Scientist: A tyrosine, the second of an adjacent pair, sits on a strand of our target, the sporulation protein YqfC from Eubacteriales. Facing it is an 89-residue minibinder.

Target sequence: MQEHAREAVVSALKLPKDVMMGEVLLSFIGRQAVLIENYRSIVLYTDTLVKLQARNCRVLIHGARLTIEYYTSDEMRIAGFIQSVEFESS

Starting binder: GLYIDGDFYIEEDENALRIYIRTRSGERRQAELRRSNADRQAIIAFLIAARNALRNRYPGISDEELEEIIEEIRELIERFVERVEREEQ

In silico complex, binder last:
């Protein structure tokens, strides 16, 4: 029984990042910026809509003059005027 | 890689293009375009992040100078994507 638990932990540690990815995290600085962590890809970017694919949903960020301040493998910071955020089933 | 100057540069390896900016606190990775995720939207995001990085580091940069640098970055992206596609054949 403990052998199976230990093997599961070792196997989980070897899984690709996208399988191990936690929930998408959104951290806001008021309506002027949002830091997004644990996203998989960008579905669509415009200066009024950013749509992201996460592990189990899509995130839609609506606003005006939206721009990408930085964009790394697991973090993105969007700035501008944020009006709303929606989640869709992926 | 591509070097704009000592405070803004792009490194390339087998897996990614990475933009770095030298700040008072050290070097910081500003953007990354990975071979595993180099579709059209990722390229757009990488270029937007590059543009914002250049404006922030060089606030006096003209629109013309900025666009000239962005065109060089776009060419680097094209070569990177072509290499990745060739290697995946």
């Amino acid at each position: 029984m403990q052998e199976h638990a230990r093997e599961a932990v070792v196997s989980a540690l070897k899984l690709p990042k996208d399988v191990m990815m936690g929930e998408v995290l959104l951290s806001f600085i008021g309506r002027q910026a949002v830091l997004i962590e644990n996203y998989r890809s960008i579905v669509l970017y415009t200066d009024t809509l950013v749509k992201l694919q996460a592990r189990n949903c899509r995130v839609l960020i609506h606003g005006a003059r939206l721009t990408i301040e930085y964009y790394t493998s697991d973090e993105m910071r969007i700035a501008g005027f944020i009006q709303s955020v929606e989640f869709e089933s992926s | 890689g591509l070097y704009i100057d000592g405070d803004f540069y792009i490194e390339e390896d087998e897996n990614a293009l990475r933009i770095y900016i030298r700040t008072r606190s050290g070097e910081r990775r500003q953007a990354e375009l990975r071979r595993s995720n180099a579709d059209r939207q990722a390229i757009i995001a990488f270029l937007i992040a590059a543009r914002n990085a250049l404006r922030n580091r060089y606030p006096g940069i003209s629109d013309e100078e900025l666009e000239e640098i962005i065109e060089e970055i776009r060419e680097l992206i094209e070569r990177f994507v072509e290499r990745v596609e060739r290697e995946e054949q």

How do they meet?

Colleague: All structures and binding outcomes here are computed predictions, not experimental measurements. That tyrosine is the target's Tyr71. The binder's fourth strand pairs with its backbone, while the binder's first helix lies across target residues 42 to 45 and 67 to 71.

Scientist: Take the starting binder as the working design. Its strand residue Gln30 hydrogen-bonds backbone to backbone with target Tyr71, and its helix residue Ile48 packs against target Tyr45 and Ile68. Does Gln30Leu + Ile48Val improve the fit?

Colleague: No, predicted binding worsens. Leu30 keeps the backbone bond, and Val48 keeps both partners and adds target Thr67. Binder Ile44 gains contact with target Tyr45, but binder Ala49 loses target Tyr70. The helix may sit differently, though either change could be responsible.

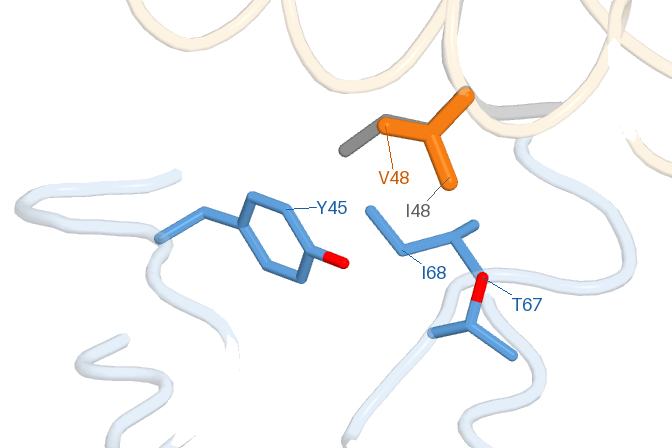
Ile48Val beside target Tyr45, Thr67 and Ile68, with the old side chain gray, the new one orange and target residues blue. Throughout, dashed lines are the polar contacts of just the one model drawn; the text goes by what most predictions agree on, which may be fewer bonds.

Scientist: On the helix, Ile44 grazes target Tyr45, while Asn52 hydrogen-bonds to target Thr67 and the Ile68 backbone. After Ile44Met + Asn52Tyr, does the binder attach better?

Colleague: It is predicted to attach less well. Met44 packs against target Tyr45 and Tyr52 against target Glu69, but Asn52's hydrogen bonds disappear. The added packing probably cannot replace a small amide that suits the exposed backbone.

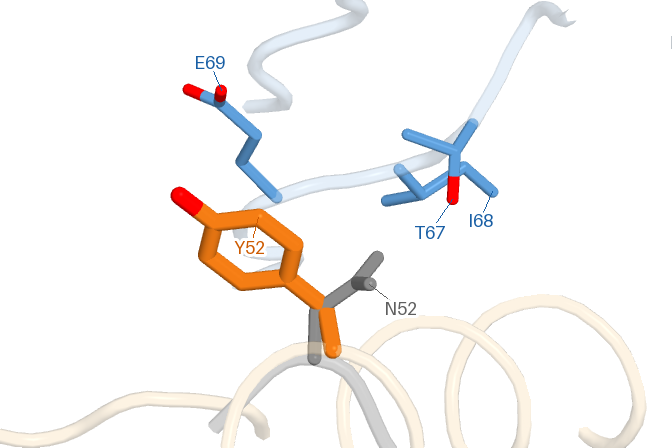
Asn52Tyr with target Thr67, Ile68 and Glu69.

Scientist: Imagine Thr23Glu + Ile48Val. Loop residue Thr23 has no lasting target contact, and Ile48 lies against target Tyr45 and Ile68. How would affinity compare?

Colleague: Predicted affinity is far lower, with no reliable placement of the binder. Val48 was compatible with docking earlier, so the new loop charge is a suspect, but contacts cannot explain this.

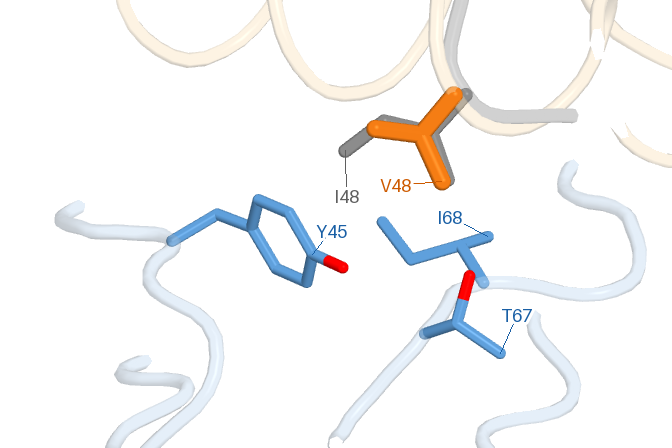
Ile48Val near target Tyr45, Thr67 and Ile68.

Scientist: In the helix, Ala42 brushes target Tyr71 and Ala45 packs against it. Does Ala42Glu + Ala45Ile hurt or help?

Colleague: It hurts predicted binding badly, leaving no dependable pose. Alanine lets a helix approach an aromatic ring closely, so either larger side chain could hold it away.

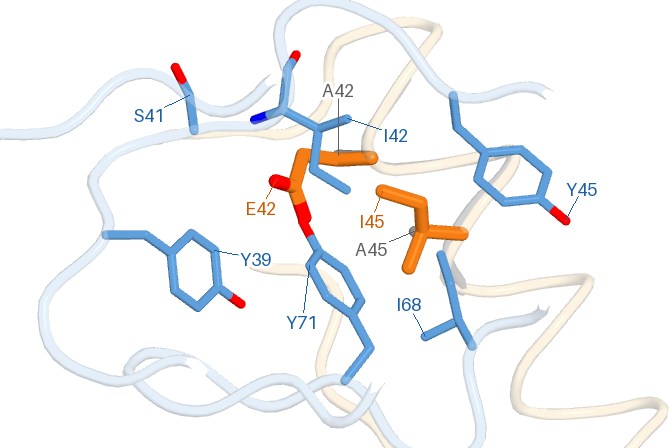
Ala42Glu + Ala45Ile laid onto the earlier pose, with target Tyr39, Ser41, Ile42, Tyr45, Ile68 and Tyr71.

Scientist: Helix residue Gln41 rests on target Ile42, Val43 and Leu44 and hydrogen-bonds to the Tyr45 backbone. Asn52 bonds to target Thr67 and Ile68. Does Gln41Phe + Asn52Lys improve complementarity?

Colleague: No, modelled binding worsens sharply, and the docking becomes uncertain. A rigid ring may fit poorly at 41, and lysine cannot both donate and accept hydrogen bonds as asparagine does.

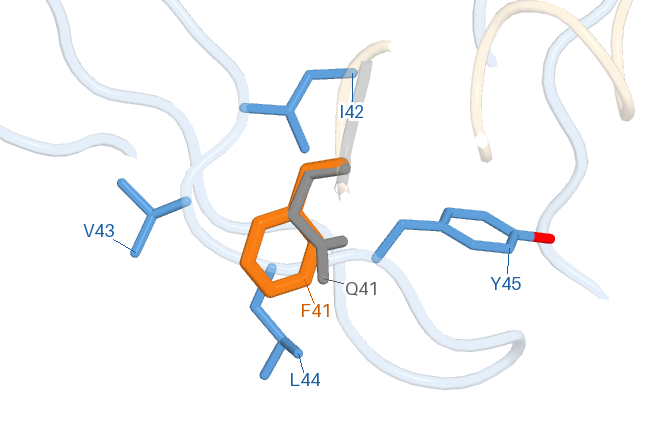
Gln41Phe laid onto the earlier pose, with target Ile42, Val43, Leu44 and Tyr45.

Scientist: On the strand, Arg28 skims target Tyr70. Glu32 pairs with the target's Tyr71 backbone and hydrogen-bonds to Ser73, including its backbone. Is attachment better with Arg28Ser + Glu32Tyr?

Colleague: The prediction is much weaker attachment, without a trustworthy pose. Losing the carboxylate that suits the target's Ser73 loop is a plausible cause, though Ser28 may contribute.

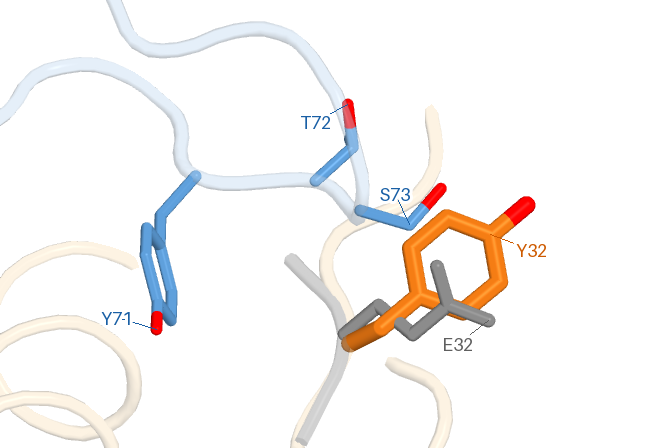
Glu32Tyr laid onto the earlier pose, with target Tyr71, Thr72 and Ser73.

Scientist: Suppose the only difference is Ile44Ala + Ala45Ile. Ile44 just reaches target Tyr45, and Ala45 sits against target Tyr71. What happens to affinity?

Colleague: Computed affinity falls steeply, and no convincing complex emerges. Both variants containing Ile45 behave this way, which suggests crowding at target Tyr71, although neither isolates it.

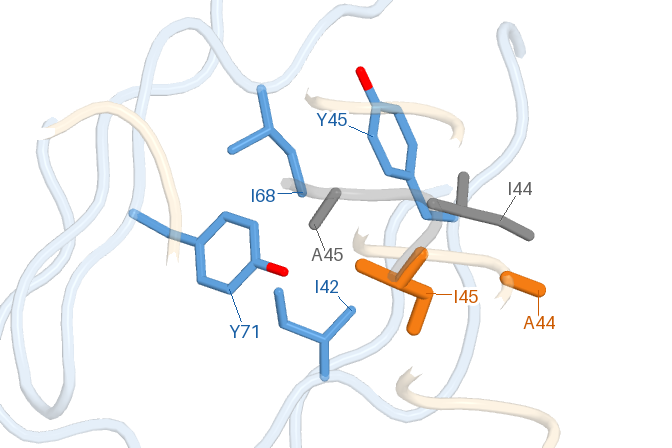
Ile44Ala + Ala45Ile near target Ile42, Tyr45, Ile68 and Tyr71.

Scientist: Strand residue Arg29 leans on target Thr72, and Gln41 covers target residues 42 to 44 while bonding to the Tyr45 backbone. Does Arg29Met + Gln41His help or hurt?

Colleague: It hurts, by prediction. Both replacements preserve the packing, but His41 lacks the hydrogen bond. Its ring may adapt to this surface less well than a flexible chain, or Arg29's charge may matter.

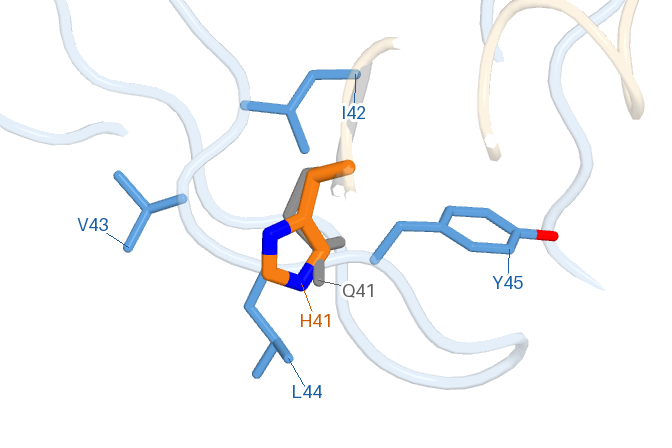
Gln41His with target Ile42, Val43, Leu44 and Tyr45.

Scientist: From those same Gln41 contacts, and with helix residue Phe46 grazing target Tyr71, does Gln41Met + Phe46Tyr improve the fit?

Colleague: Yes, predicted binding improves, and this becomes the working design. Met41 packs against target Ile42, Leu44 and Tyr45, while binder Tyr46 and Ala42 settle against target Tyr71. The hydrogen bond from 41 is therefore dispensable here. Flexible, nonpolar methionine plausibly suits this hydrophobic patch, though the credit cannot be divided.

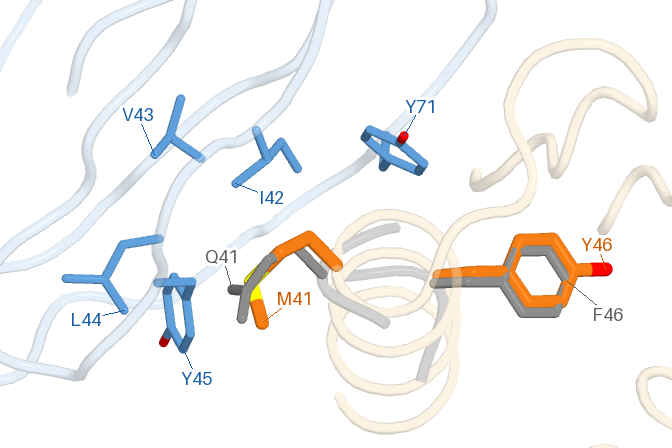
Gln41Met + Phe46Tyr with target Ile42, Val43, Leu44, Tyr45 and Tyr71.

Scientist: Gln30 still pairs with the target's Tyr71 backbone, and loop residue Ala38 makes no steady contact. Does Gln30Arg + Ala38His make the binder attach better?

Colleague: Yes, it is expected to attach better, so both changes carry forward. Arg30 keeps the pairing and adds packing on target Tyr70, although binder Ala42 eases off target Tyr71. His38 finds no regular partner. Arginine's long chain and flat, charged tip suit aromatic rings, making it the likelier contributor.

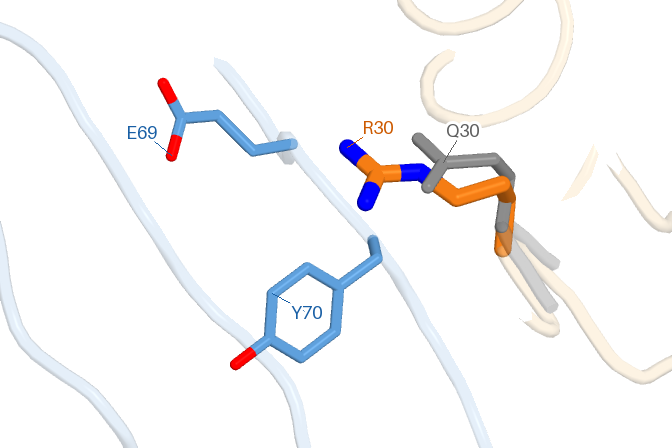
Gln30Arg with target Glu69 and Tyr70.

Scientist: Picture Arg29Gln + Ala31Lys. Arg29 rests on target Thr72, and strand neighbor Ala31 lightly touches target Tyr71 and Thr72. Where does affinity go?

Colleague: Far lower in the prediction, with the binder's position unresolved. Lysine may crowd the paired strands, or glutamine may cover target Thr72 less well.

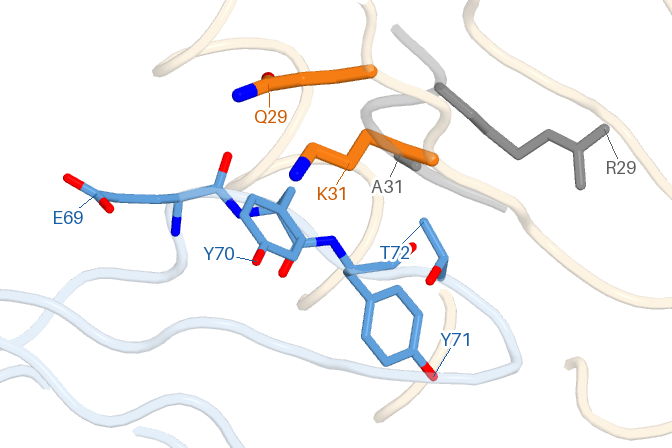
Arg29Gln + Ala31Lys laid onto the earlier pose, with target Glu69, Tyr70, Tyr71 and Thr72.

Scientist: Arg30 now lies on target Tyr70 and pairs with Tyr71, which binder Ala42 only brushes. What does Arg30Asn + Ala42Ile do to binding?

Colleague: It does heavy damage to modelled binding, and no pose is credible. Asparagine is probably too short to replace arginine's packing, while branched isoleucine may obstruct the helix's approach.

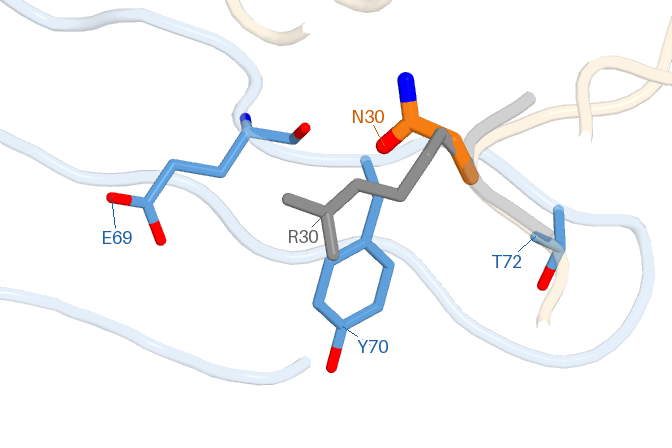
Arg30Asn laid onto the earlier pose, with target Glu69, Tyr70 and Thr72.

Scientist: Ala31 skims target Tyr71 and Thr72, and Ile48 packs on target Tyr45 and Ile68. Is the interface more complementary with Ala31Ser + Ile48Met?

Colleague: No, predicted binding is much worse. Met48 keeps those partners, and Ser31 packs on target Tyr71 and bonds to its backbone. However, binder Arg30 loses both its packing and its pairing. Binder Arg29 moves from target Thr72 to Tyr70, near the like charge of target Arg77. The strand seems displaced, and a new salt bridge from binder Glu27 to Arg77 does not compensate.

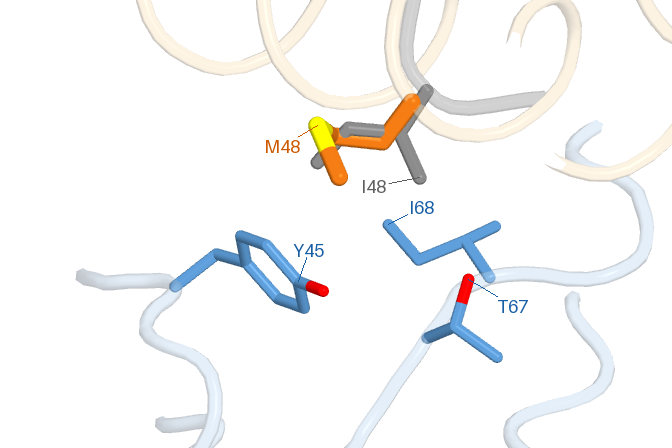
Ile48Met with target Tyr45, Thr67 and Ile68.

Scientist: With Arg29 on target Thr72 and Ala45 on target Tyr71, would Arg29Val + Ala45His attach more firmly?

Colleague: Much less firmly, the prediction says, with no settled arrangement. Histidine, like isoleucine, may be too large at 45, but the shortened side chain at 29 clouds that reading.

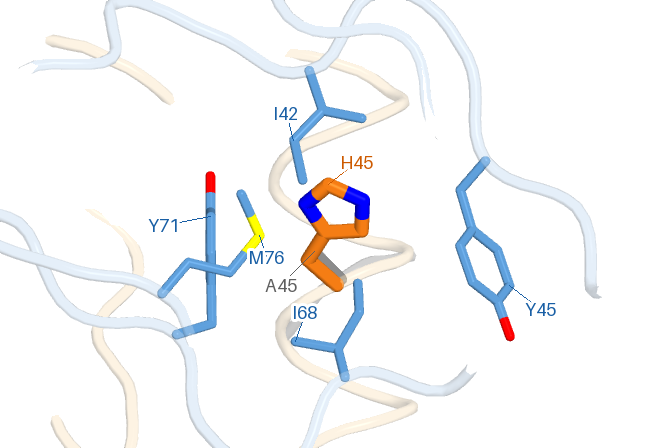
Arg29Val + Ala45His, shown at position 45 and laid onto the earlier pose, with target Ile42, Tyr45, Ile68, Tyr71 and Met76.

Scientist: Consider Arg34Ile + Ala42Gln. Strand residue Arg34 packs against target Ser73, and Ala42 grazes target Tyr71. How does affinity compare?

Colleague: Predicted affinity is far lower. Yet Ile34 still meets target Ser73, and Gln42 packs on target Ser41 and Ile42, bonding to the latter's backbone. These contacts do not explain the decline.

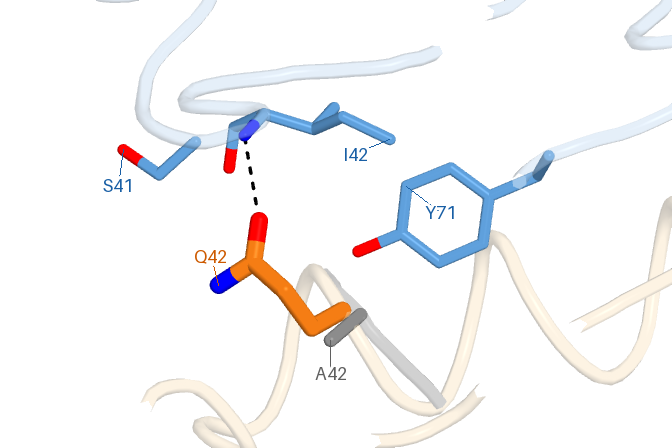
Ala42Gln with target Ser41, Ile42 and Tyr71.

Scientist: Ile19, on the third strand, has no steady target contact, while Ile48 still meets target Tyr45 and Ile68. Does Ile19Val + Ile48Val hurt or help?

Colleague: It helps predicted binding and becomes the working design. Val19 stays off the interface and Val48 keeps the same partners, so contacts offer no explanation. Since Val48 also appears in two poorer variants, any benefit may depend on its surroundings, perhaps on packing within the binder.

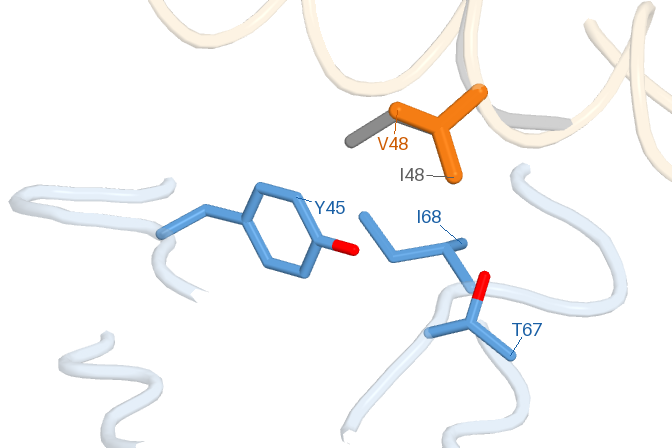
Ile48Val against target Tyr45, Thr67 and Ile68.

Scientist: Glu32 pairs with target Tyr71, packs on Thr72 and bonds to Ser73. Binder Tyr46 now only brushes target Tyr71. Does Glu32Val + Tyr46Ile improve the fit?

Colleague: No, computed binding worsens greatly. Val32 retains the pairing and packing but loses the bonds to target Ser73, and binder Arg29 leaves target Thr72. Ile46 remains marginal. As with Glu32Tyr, the missing carboxylate is a likely cause.

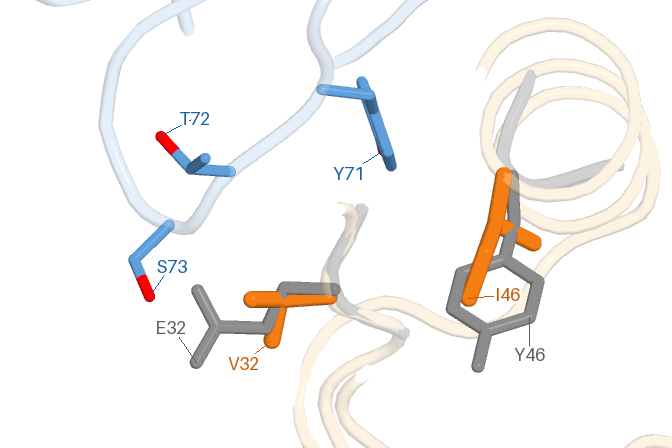
Glu32Val + Tyr46Ile with target Tyr71, Thr72 and Ser73.

Scientist: Arg29 packs on target Thr72, and helix residue Ala49 on target Tyr70. Does the binder attach better after Arg29Leu + Ala49Leu?

Colleague: It is predicted to attach far less well, with no reliable docking. Leucine may not fit where alanine meets the ring, though losing Arg29 could also matter.

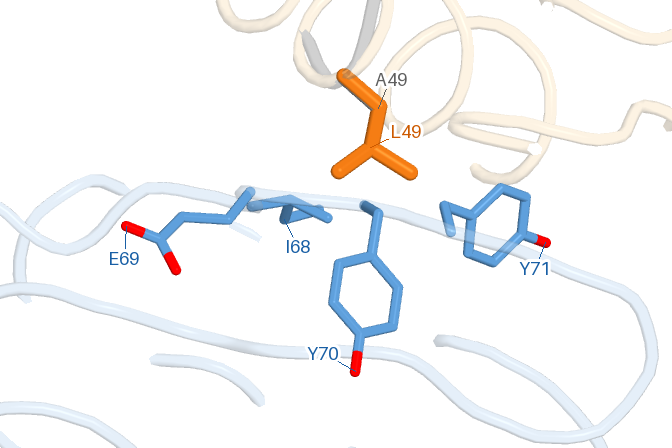
Ala49Leu laid onto the earlier pose, with target Ile68, Glu69, Tyr70 and Tyr71.

Scientist: Which design is best overall?

Colleague: The one carrying Ile19Val + Gln30Arg + Ala38His + Gln41Met + Phe46Tyr + Ile48Val. It is predicted to bind far better than the start, with a confidently modelled interface.

Final binder: GLYIDGDFYIEEDENALRVYIRTRSGERRRAELRRSNHDRMAIIAYLVAARNALRNRYPGISDEELEEIIEEIRELIERFVERVEREEQ

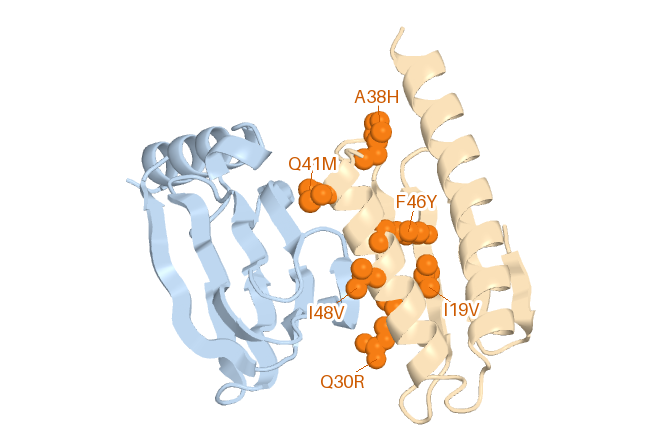
The final complex, target pale blue and binder pale orange, with side chains that differ from the start as orange spheres.

Scientist: So what does this target want from a binder?

Colleague: The predictions favor a strand paired with target Tyr71 through binder positions 30 and 32. Along it, they favor Arg30 over target Tyr70, Glu32 bonding to target Ser73, and Arg29 and Arg34 resting on target Thr72 and Ser73.

On the helix, they favor flexible, nonpolar Met41 against target Ile42, Val43 and Leu44, and a compact hydrophobic residue at 48 against target Tyr45 and Ile68. Small Ala45 and Ala49 fit against target Tyr71 and Tyr70, and Asn52 supplies hydrogen bonds to target Thr67 and Ile68.

They disfavor enlarging the binder's alanines at 31, 42, 45 and 49, placing a ring at 41, or giving up the polar groups of Glu32 and Asn52. Because every variant pairs two changes, these preferences remain inferences, but extra contacts alone do not ensure better predicted binding.